The target is a DUF465 domain-containing protein from Pseudomonadota.

Target sequence: MSDETFDEVTSLRTRLEELRSEHRDLDEAIARLSQAPGDDELMLRRLKKRKLALKDRIAAIEHLLTPDERA

Starting antibody Fv, numbered sequentially along each chain: VH: QVQLVQSGAEVKKPGASVKVSCKASGYTSTGLVINWVRQATGQGLEWMGWMLLDLDLTGYAQKFQGRVTMTRNTSISTAYMELSSLRSEDTAVYYCARFVFPPSGPGRFSMDVWGQGTTVTVSS VL: QSVLTQPPSVSAAPGQKVTISCSGSSSNIGRFAVYWYQQLPGTAPKLLIYSNNKRPSGIPDRFSGSKSGTSATLGITGLQTGDEADYYCGTRDSSLVVRVVFGGGTKLTVL

Structure prediction before any mutation:
């Protein structure tokens, strides 16, 4: 494996873990805000939209790293 | 509905650089991966690399490592491919094309949407 | 010297049948799905076959694909003059991150 290929894999894996961590933190924040939503319905909607964007990014990286030969 | 629209033709001298743009429209931008593929006159398709636009992550074909740089401007949903130290052998049509990922569209890693192509001519 | 080998050209009369081969190795076709692209003169490539043998919406069933071992085949029946084009197979290579390889292309002439 060339140094450039190793760097690409490492960058993708590092970013994937960062995004997964952010997704978990966002899940916790959404859960807490959902228990008392009244004053911050706009914020809750923004957090849920951000979570969907993270999901798309996570999926893209997973596809780029984990080839599915059977798919 | 989904379209990739590329910048216009370029004429360059050997040793210069060229930067081709690819604007994506009619899609949600998160998770978008744009490939660059070139084709010299009368020749086959040659894959150059991909870019995951949202996260500024790239993967380059070994042949172009060190000469190609892929960048983006997410506010206008635009990808760029820059090729440096141009030679006459770099004369080609340059295409951008998106990867497909489940659950939308055809099978994973097929390129279902292509730009119209950008002709780059390198002449002395 | 493309990674995947295709015949440079094939030809047949209208209404006839033609096949286009794509030969690779265990590190590409032997492991990964094969795609076929049609390129009409003066245009960008268009996805024709994905996942070895599946057609995108709008592609007629006279186009077919198959894969066996390290080789793939595109079949076209009921040839029409509008099928005159270059045809490319593509797949990924064996790597930890996605990398794409193409065949050298096959020019189809409809006599």
């Amino acid at each position: 494996m060339s140094d450039e290929t190793f760097d690409e894999v490492t960058s993708l894996r590092t970013r994937l873990e960062e995004l997964r961590s952010e997704h978990r933190d966002l899940d916790e924040a959404i859960a807490r805000l959902s228990q008392a939503p009244g004053d911050d319905e706009l914020m809750l909607r923004r957090l849920k939209k951000r979570k969907l964007a993270l999901k798309d990014r996570i999926a893209a990286i997973e596809h780029l790293l984990t080839p599915d030969e059977r798919a | 509905q989904v379209q990739l629209v590329q910048s216009g033709a370029e004429v360059k001298k050997p040793g210069a650089s060229v930067k081709v743009s690819c604007k994506a429209s009619g899609y949600t931008s998160t998770g978008l991966v744009i490939n660059w593929v070139r084709q010299a006159t009368g020749q086959g398709l040659e894959w150059m690399g991909w870019m995951l636009l949202d996260l500024d992550l790239t993967g380059y074909a070994q042949k172009f490592q060190g000469r190609v740089t892929m960048t983006r401007n997410t506010s206008i949903s635009t990808a760029y491919m820059e090729l440096s130290s141009l030679r006459s052998e770099d004369t080609a049509v340059y295409y951008c094309a998106r990867f497909v990922f489940p659950p939308s569209g055809p099978g994973r890693f097929s390129m279902d949407v292509w730009g119209q192509g950008t002709t780059v001519t390198v002449s002395s | 010297q493309s990674v995947l080998t295709q015949p440079p050209s094939v030809s047949a009369a209208p209404g006839q049948k033609v096949t286009i081969s794509c030969s690779g190795s265990s590190s590409n076709i032997g492991r990964f799905a094969v795609y076929w692209y049609q390129q009409l003169p003066g245009t960008a490539p268009k996805l024709l076959i994905y996942s070895n043998n599946k057609r995108p919406s709008g592609i007629p069933d006279r186009f077919s694909g198959s894969k066996s071992g390290t080789s793939a085949t595109l079949g076209i029946t009921g040839l029409q003059t509008g099928d005159e084009a270059d045809y490319y197979c593509g797949t990924r290579d064996s790597s930890l991150v996605v990398r794409v390889v193409f065949g050298g292309g096959t020019k189809l002439t409809v006599l």

All structures and outcomes here are computed predictions about the interface, not measurements.

## Heavy L55F

Heavy L55 rests against target R15, R57 and I61. Is the L55F mutant predicted to bind at least as well as the starting design, the first reference?

No, it falls far short. It cannot be placed reliably on the target, perhaps because a rigid ring fits poorly between the two arginines.

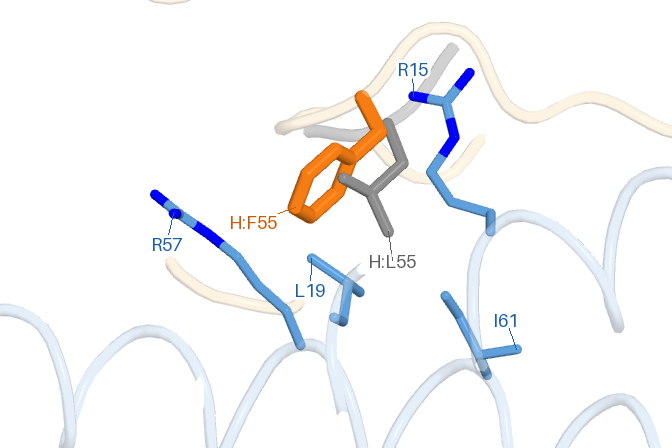
Heavy L55F beside target R15, L19, R57 and I61, with the old side chain gray, the new one orange and the target blue. In every panel, a dashed line is a polar contact in that particular model; some don't hold up in repeat predictions, and the text doesn't count them.

## Heavy R108T

Heavy R108 lies against target H63 and hydrogen-bonds to it. Does R108T raise predicted binding?

It doesn't; it lowers it. With no dependable model of the complex, the cause stays open.

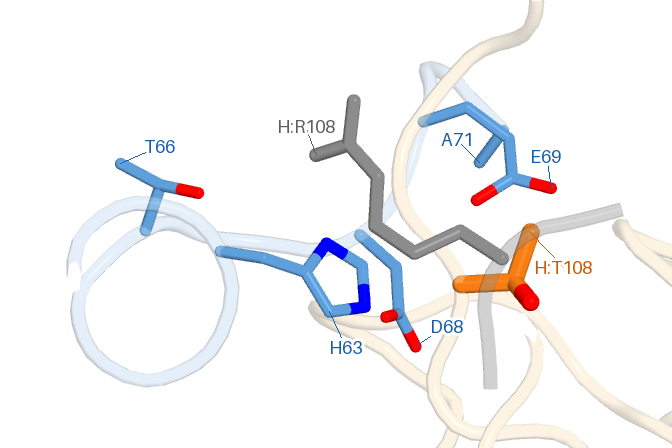
Heavy R108T near target H63, T66, D68 and E69.

## Heavy G31L + light L96H

Heavy G31 grazes target D56, R57 and A60, while light L96 meets target M1 and V9. Does heavy G31L + light L96H raise, lower or preserve modelled binding?

It lowers it sharply, and the binding geometry is uncertain. Crowding where the glycine sat or a lost hydrophobic contact could each be responsible.

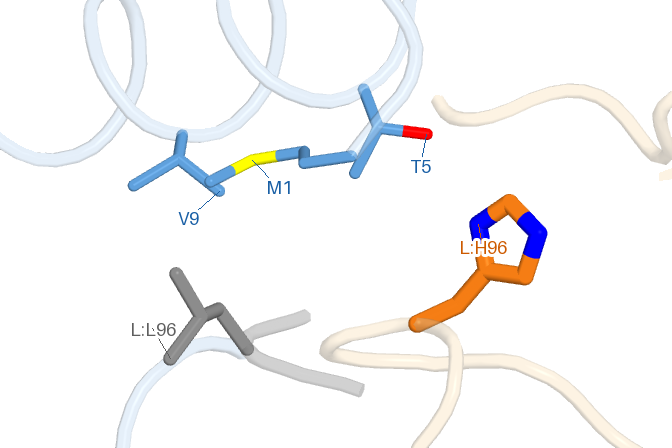
Light L96H, overlaid on the reference pose, with target M1, T5 and V9.

## Heavy L55E + G105K

Heavy L55 touches target R15, R57 and I61, whereas heavy G105 has no lasting contact. Does L55E + G105K strengthen or weaken the predicted complex?

It strengthens it, and this mutant becomes the reference. E55 forms salt bridges with both target arginines, while K105 finds no steady partner. Nearby, heavy P103 gains target A59 as heavy F101 and P102 lose contacts. Charge pairing is a plausible explanation, though neither substitution is tested alone.

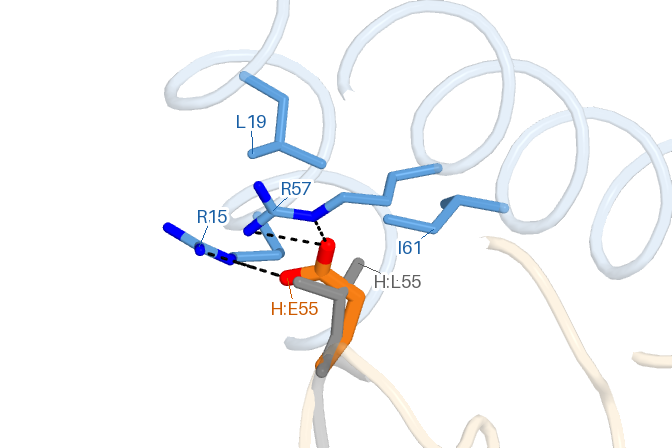
Heavy L55E among target R15, L19, R57 and I61.

## Heavy E55V + light I29F

Heavy E55 bridges target R15 and R57, and light I29 makes no regular target contact. What is heavy E55V + light I29F expected to do to binding?

Predicted binding becomes weaker. V55 still touches both arginines but cannot pair with their charges, which may explain the drop. F29 stays out of the interface, although it could act indirectly.

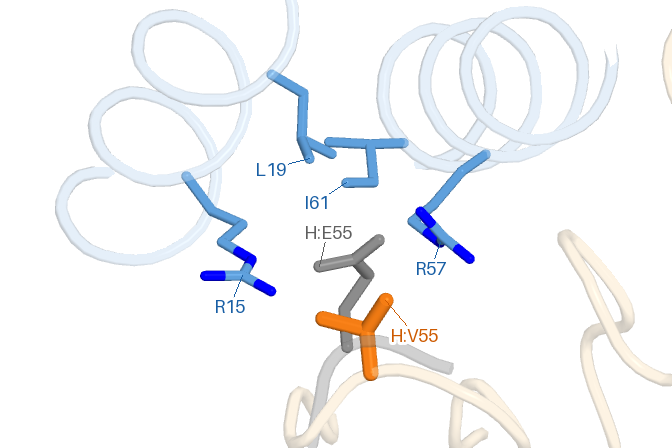
Heavy E55V among target R15, L19, R57 and I61.

## Heavy L57F

Heavy L57 sits against S11, L12 and R15 on a target helix. Does L57F at least match the reference in predicted binding?

No, it falls short. The ring reaches the same residues, but contacts shift elsewhere, and heavy L52 loses target I61. The extra bulk may disturb neighbouring packing.

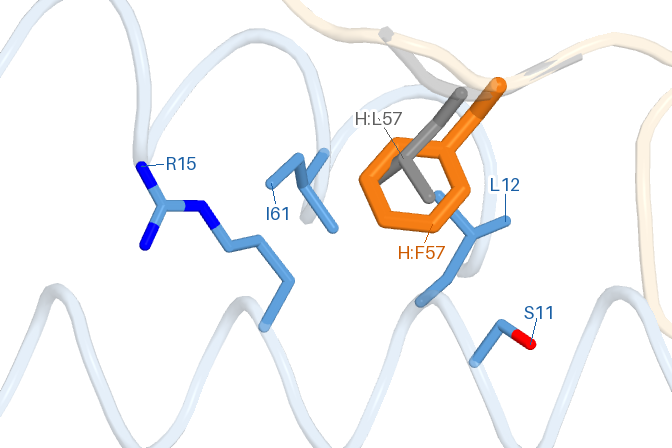
Heavy L57F with target S11, L12, R15 and I61.

## Heavy L57V + F99L

Heavy L57 covers target S11, L12 and R15, and heavy F99 brushes target L64. Does L57V + F99L improve computed binding?

No, it reduces it greatly, and no trustworthy arrangement emerges. Shrinking both hydrophobic side chains may leave gaps, but their effects cannot be separated.

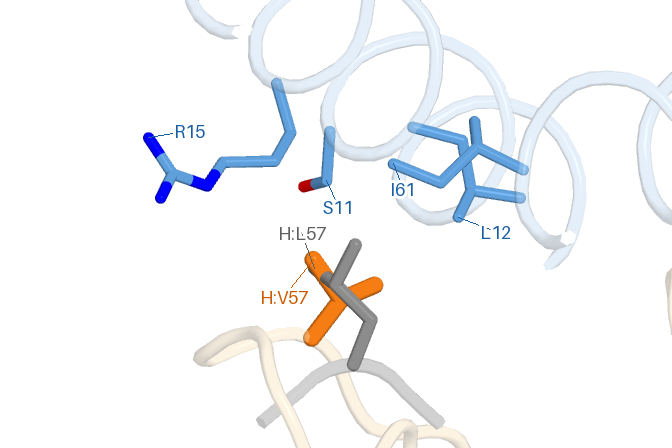
Heavy L57V with target S11, L12, R15 and I61.

## Heavy R108S + light R99H

Heavy R108 hydrogen-bonds to target H63 and the P67 backbone. Light R99 hydrogen-bonds to target T5 and forms a salt bridge with E8. Does predicted binding rise, fall or hold with heavy R108S + light R99H?

It falls. S108 keeps the H63 bond but loses P67, and H99 only skims E8. Losing the light-chain salt bridge and hydrogen bond is a likely cost, though either substitution may contribute.

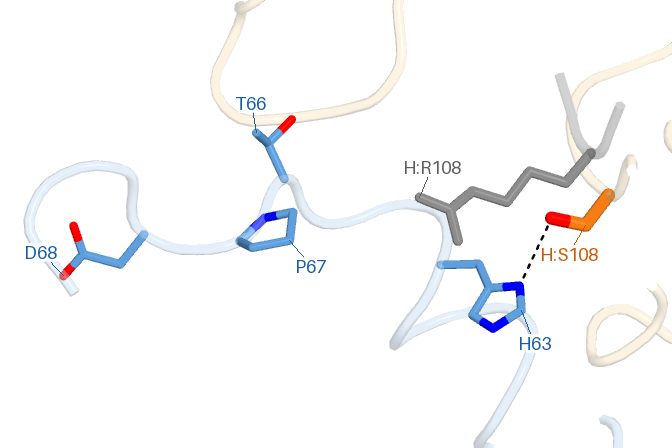
Heavy R108S near target H63, T66, P67 and D68.

## Heavy L57Y + F109Q

Heavy L57 contacts target S11, L12 and R15, while heavy F109 leans on target H63 and D68. Is the modelled complex stronger or weaker with L57Y + F109Q?

It is much weaker, with a structure too uncertain to read. Tyrosine may be too bulky, as phenylalanine seems to be at that position, and removing the ring at heavy 109 may add to the damage.

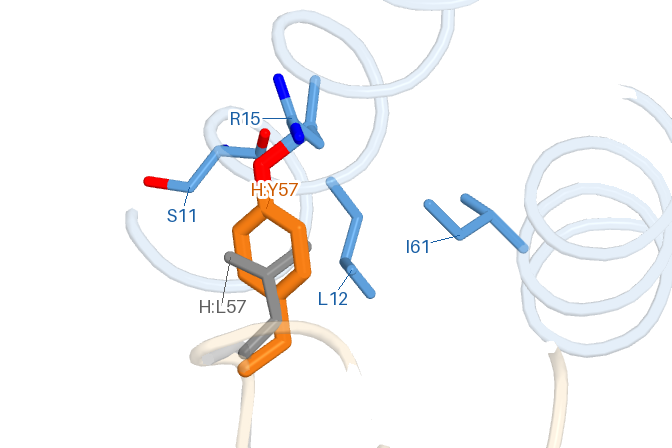
Heavy L57Y with target S11, L12, R15 and I61.

## Heavy L52F + T58A

Heavy L52 nestles against target A60, I61 and L64, and heavy T58 just reaches target E8. How does L52F + T58A affect predicted binding?

Binding is predicted to become far weaker, and the mutant has no reliable placement. A ring may overfill this hydrophobic patch, though T58A could share the blame.

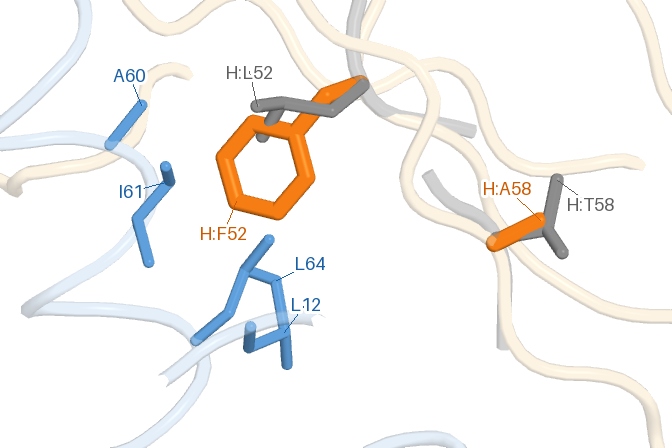
Heavy L52F + T58A, overlaid on the reference pose, with target L12, A60, I61 and L64.

## Heavy R108D

Heavy R108 bonds to target H63 and the backbone of P67. Is R108D expected to bind at least as well as the reference?

Yes, it surpasses it and becomes the reference. D108 hardly meets H63, but light R31 gains a salt bridge with target E69, and heavy T30 and F101 regain target A53 and H63, respectively. Heavy P103 and F109 lose contacts. The benefit seems indirect, possibly arising as the surrounding loops settle differently.

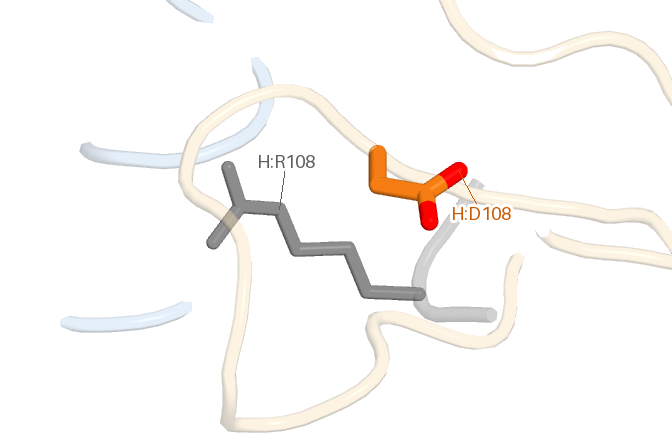
Heavy R108D, with the previous binder overlaid on the new pose and no target residue near enough to draw.

## Light R31E

Light R31 pairs with target E69 and hydrogen-bonds to the P67 backbone. Does R31E raise modelled binding?

It doesn't; the prediction is about flat, so the reference stays. E31 has no steady target contact, and light R92 loses its bond to the target L64 backbone. The E69 salt bridge therefore appears dispensable, perhaps because it lies on a target loop.

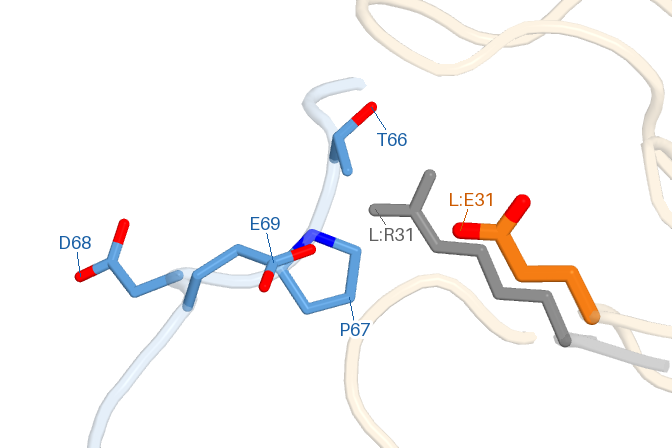
Light R31E near target T66, P67, D68 and E69.

## Heavy E55L + F101Y

Heavy E55 pairs with target R15 and R57, and heavy F101 lies across target A60, H63 and L64. Does E55L + F101Y raise, lower or preserve predicted binding?

It raises it, and both substitutions enter the reference. L55 touches the two arginines and I61, while heavy D54 takes up a salt bridge with R57. Y101 keeps A60 and H63. Leucine may restore hydrophobic packing while its neighbour supplies the charge, but the gain could also come from the tyrosine.

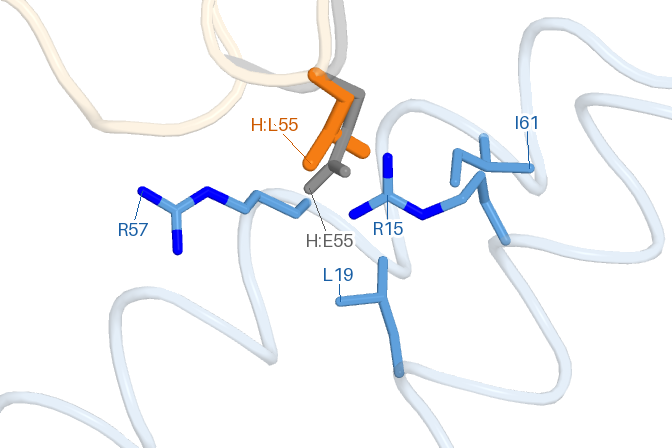
Heavy E55L among target R15, L19, R57 and I61.

## Heavy P106R + D108N

Heavy P106 lightly touches target H63 and P67, and heavy D108 grazes H63. Does P106R + D108N strengthen or weaken the computed complex?

It weakens it. N108 gains a backbone hydrogen bond with H63, and heavy P103 and F109 add contacts, but heavy Y101 loses target A60 and H63. The more positive loop may rearrange at the tyrosine's expense.

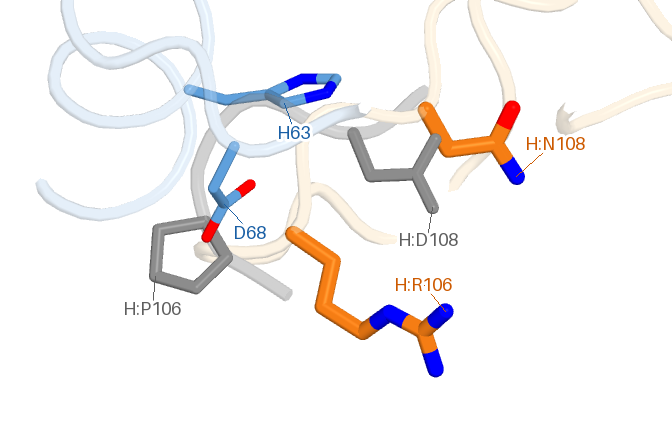
Heavy P106R + D108N near target H63 and D68.

## Light R31Y + R92V

Light R31 forms a salt bridge with target E69, while light R92 hydrogen-bonds to target T66 and the backbones of H63 and L64. What consequence does R31Y + R92V have for predicted binding?

It becomes far weaker. Y31 hydrogen-bonds to E69, but V92 has no lasting contact, and heavy T30 loses target A53 and D56. Since light R31E is tolerated, losing the R92 bonds is the likelier cause, although it is not isolated.

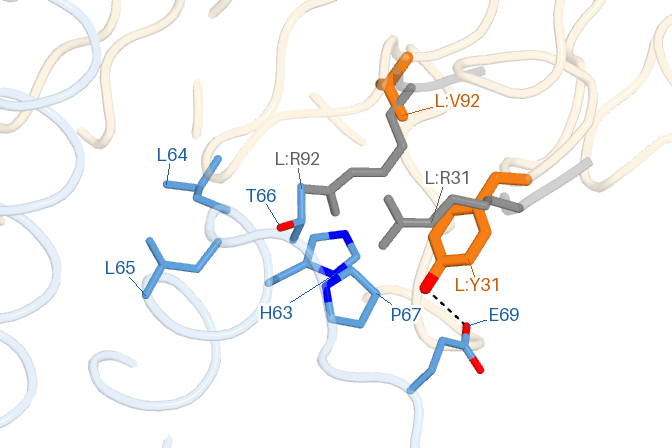
Light R31Y + R92V with target H63, L64, T66 and E69.

## What the predictions favor

The best design carries heavy F101Y + G105K + R108D, with leucine back at heavy 55, and is predicted to bind far better than the start. Confidence in its modelled interface is moderate.

Final sequence: VH: QVQLVQSGAEVKKPGASVKVSCKASGYTSTGLVINWVRQATGQGLEWMGWMLLDLDLTGYAQKFQGRVTMTRNTSISTAYMELSSLRSEDTAVYYCARFVYPPSKPGDFSMDVWGQGTTVTVSS VL: QSVLTQPPSVSAAPGQKVTISCSGSSSNIGRFAVYWYQQLPGTAPKLLIYSNNKRPSGIPDRFSGSKSGTSATLGITGLQTGDEADYYCGTRDSSLVVRVVFGGGTKLTVL

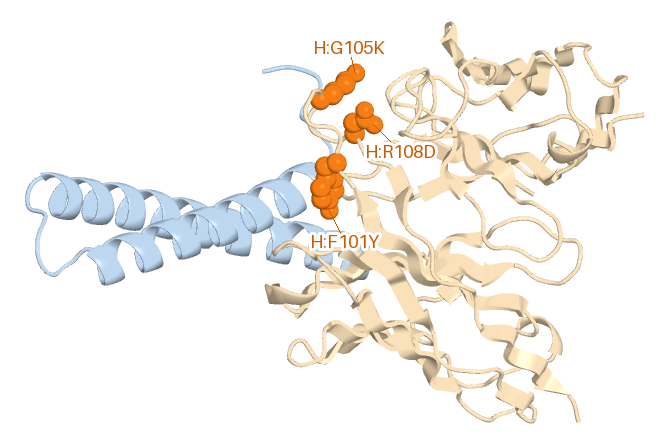
The final complex, with the target pale blue, the binder pale orange and side chains that differ from the start as orange spheres.

The predictions favor a hydrophobic core in which heavy V33, W50, L52 and F99 and light L96, V97 and V98 cover target V9, L12, A60, I61 and L64, with heavy Y101 against A60 and H63. Polar partners surround it: heavy T30 for target D56, heavy D54 for R57, light R99 for T5 and E8, and light R92 for the backbone at the end of the helix.

Leucine is favored at heavy 52 and 57, and either leucine or glutamate can serve at heavy 55, depending on the accompanying substitutions. Aspartate does best at heavy 108 despite little direct contact, while the charge at light 31 seems to matter little. The predictions argue against aromatic rings at heavy 52, 55 and 57 and against replacing light R92 or R99, although the evidence for heavy 52 and both arginines comes only from paired substitutions.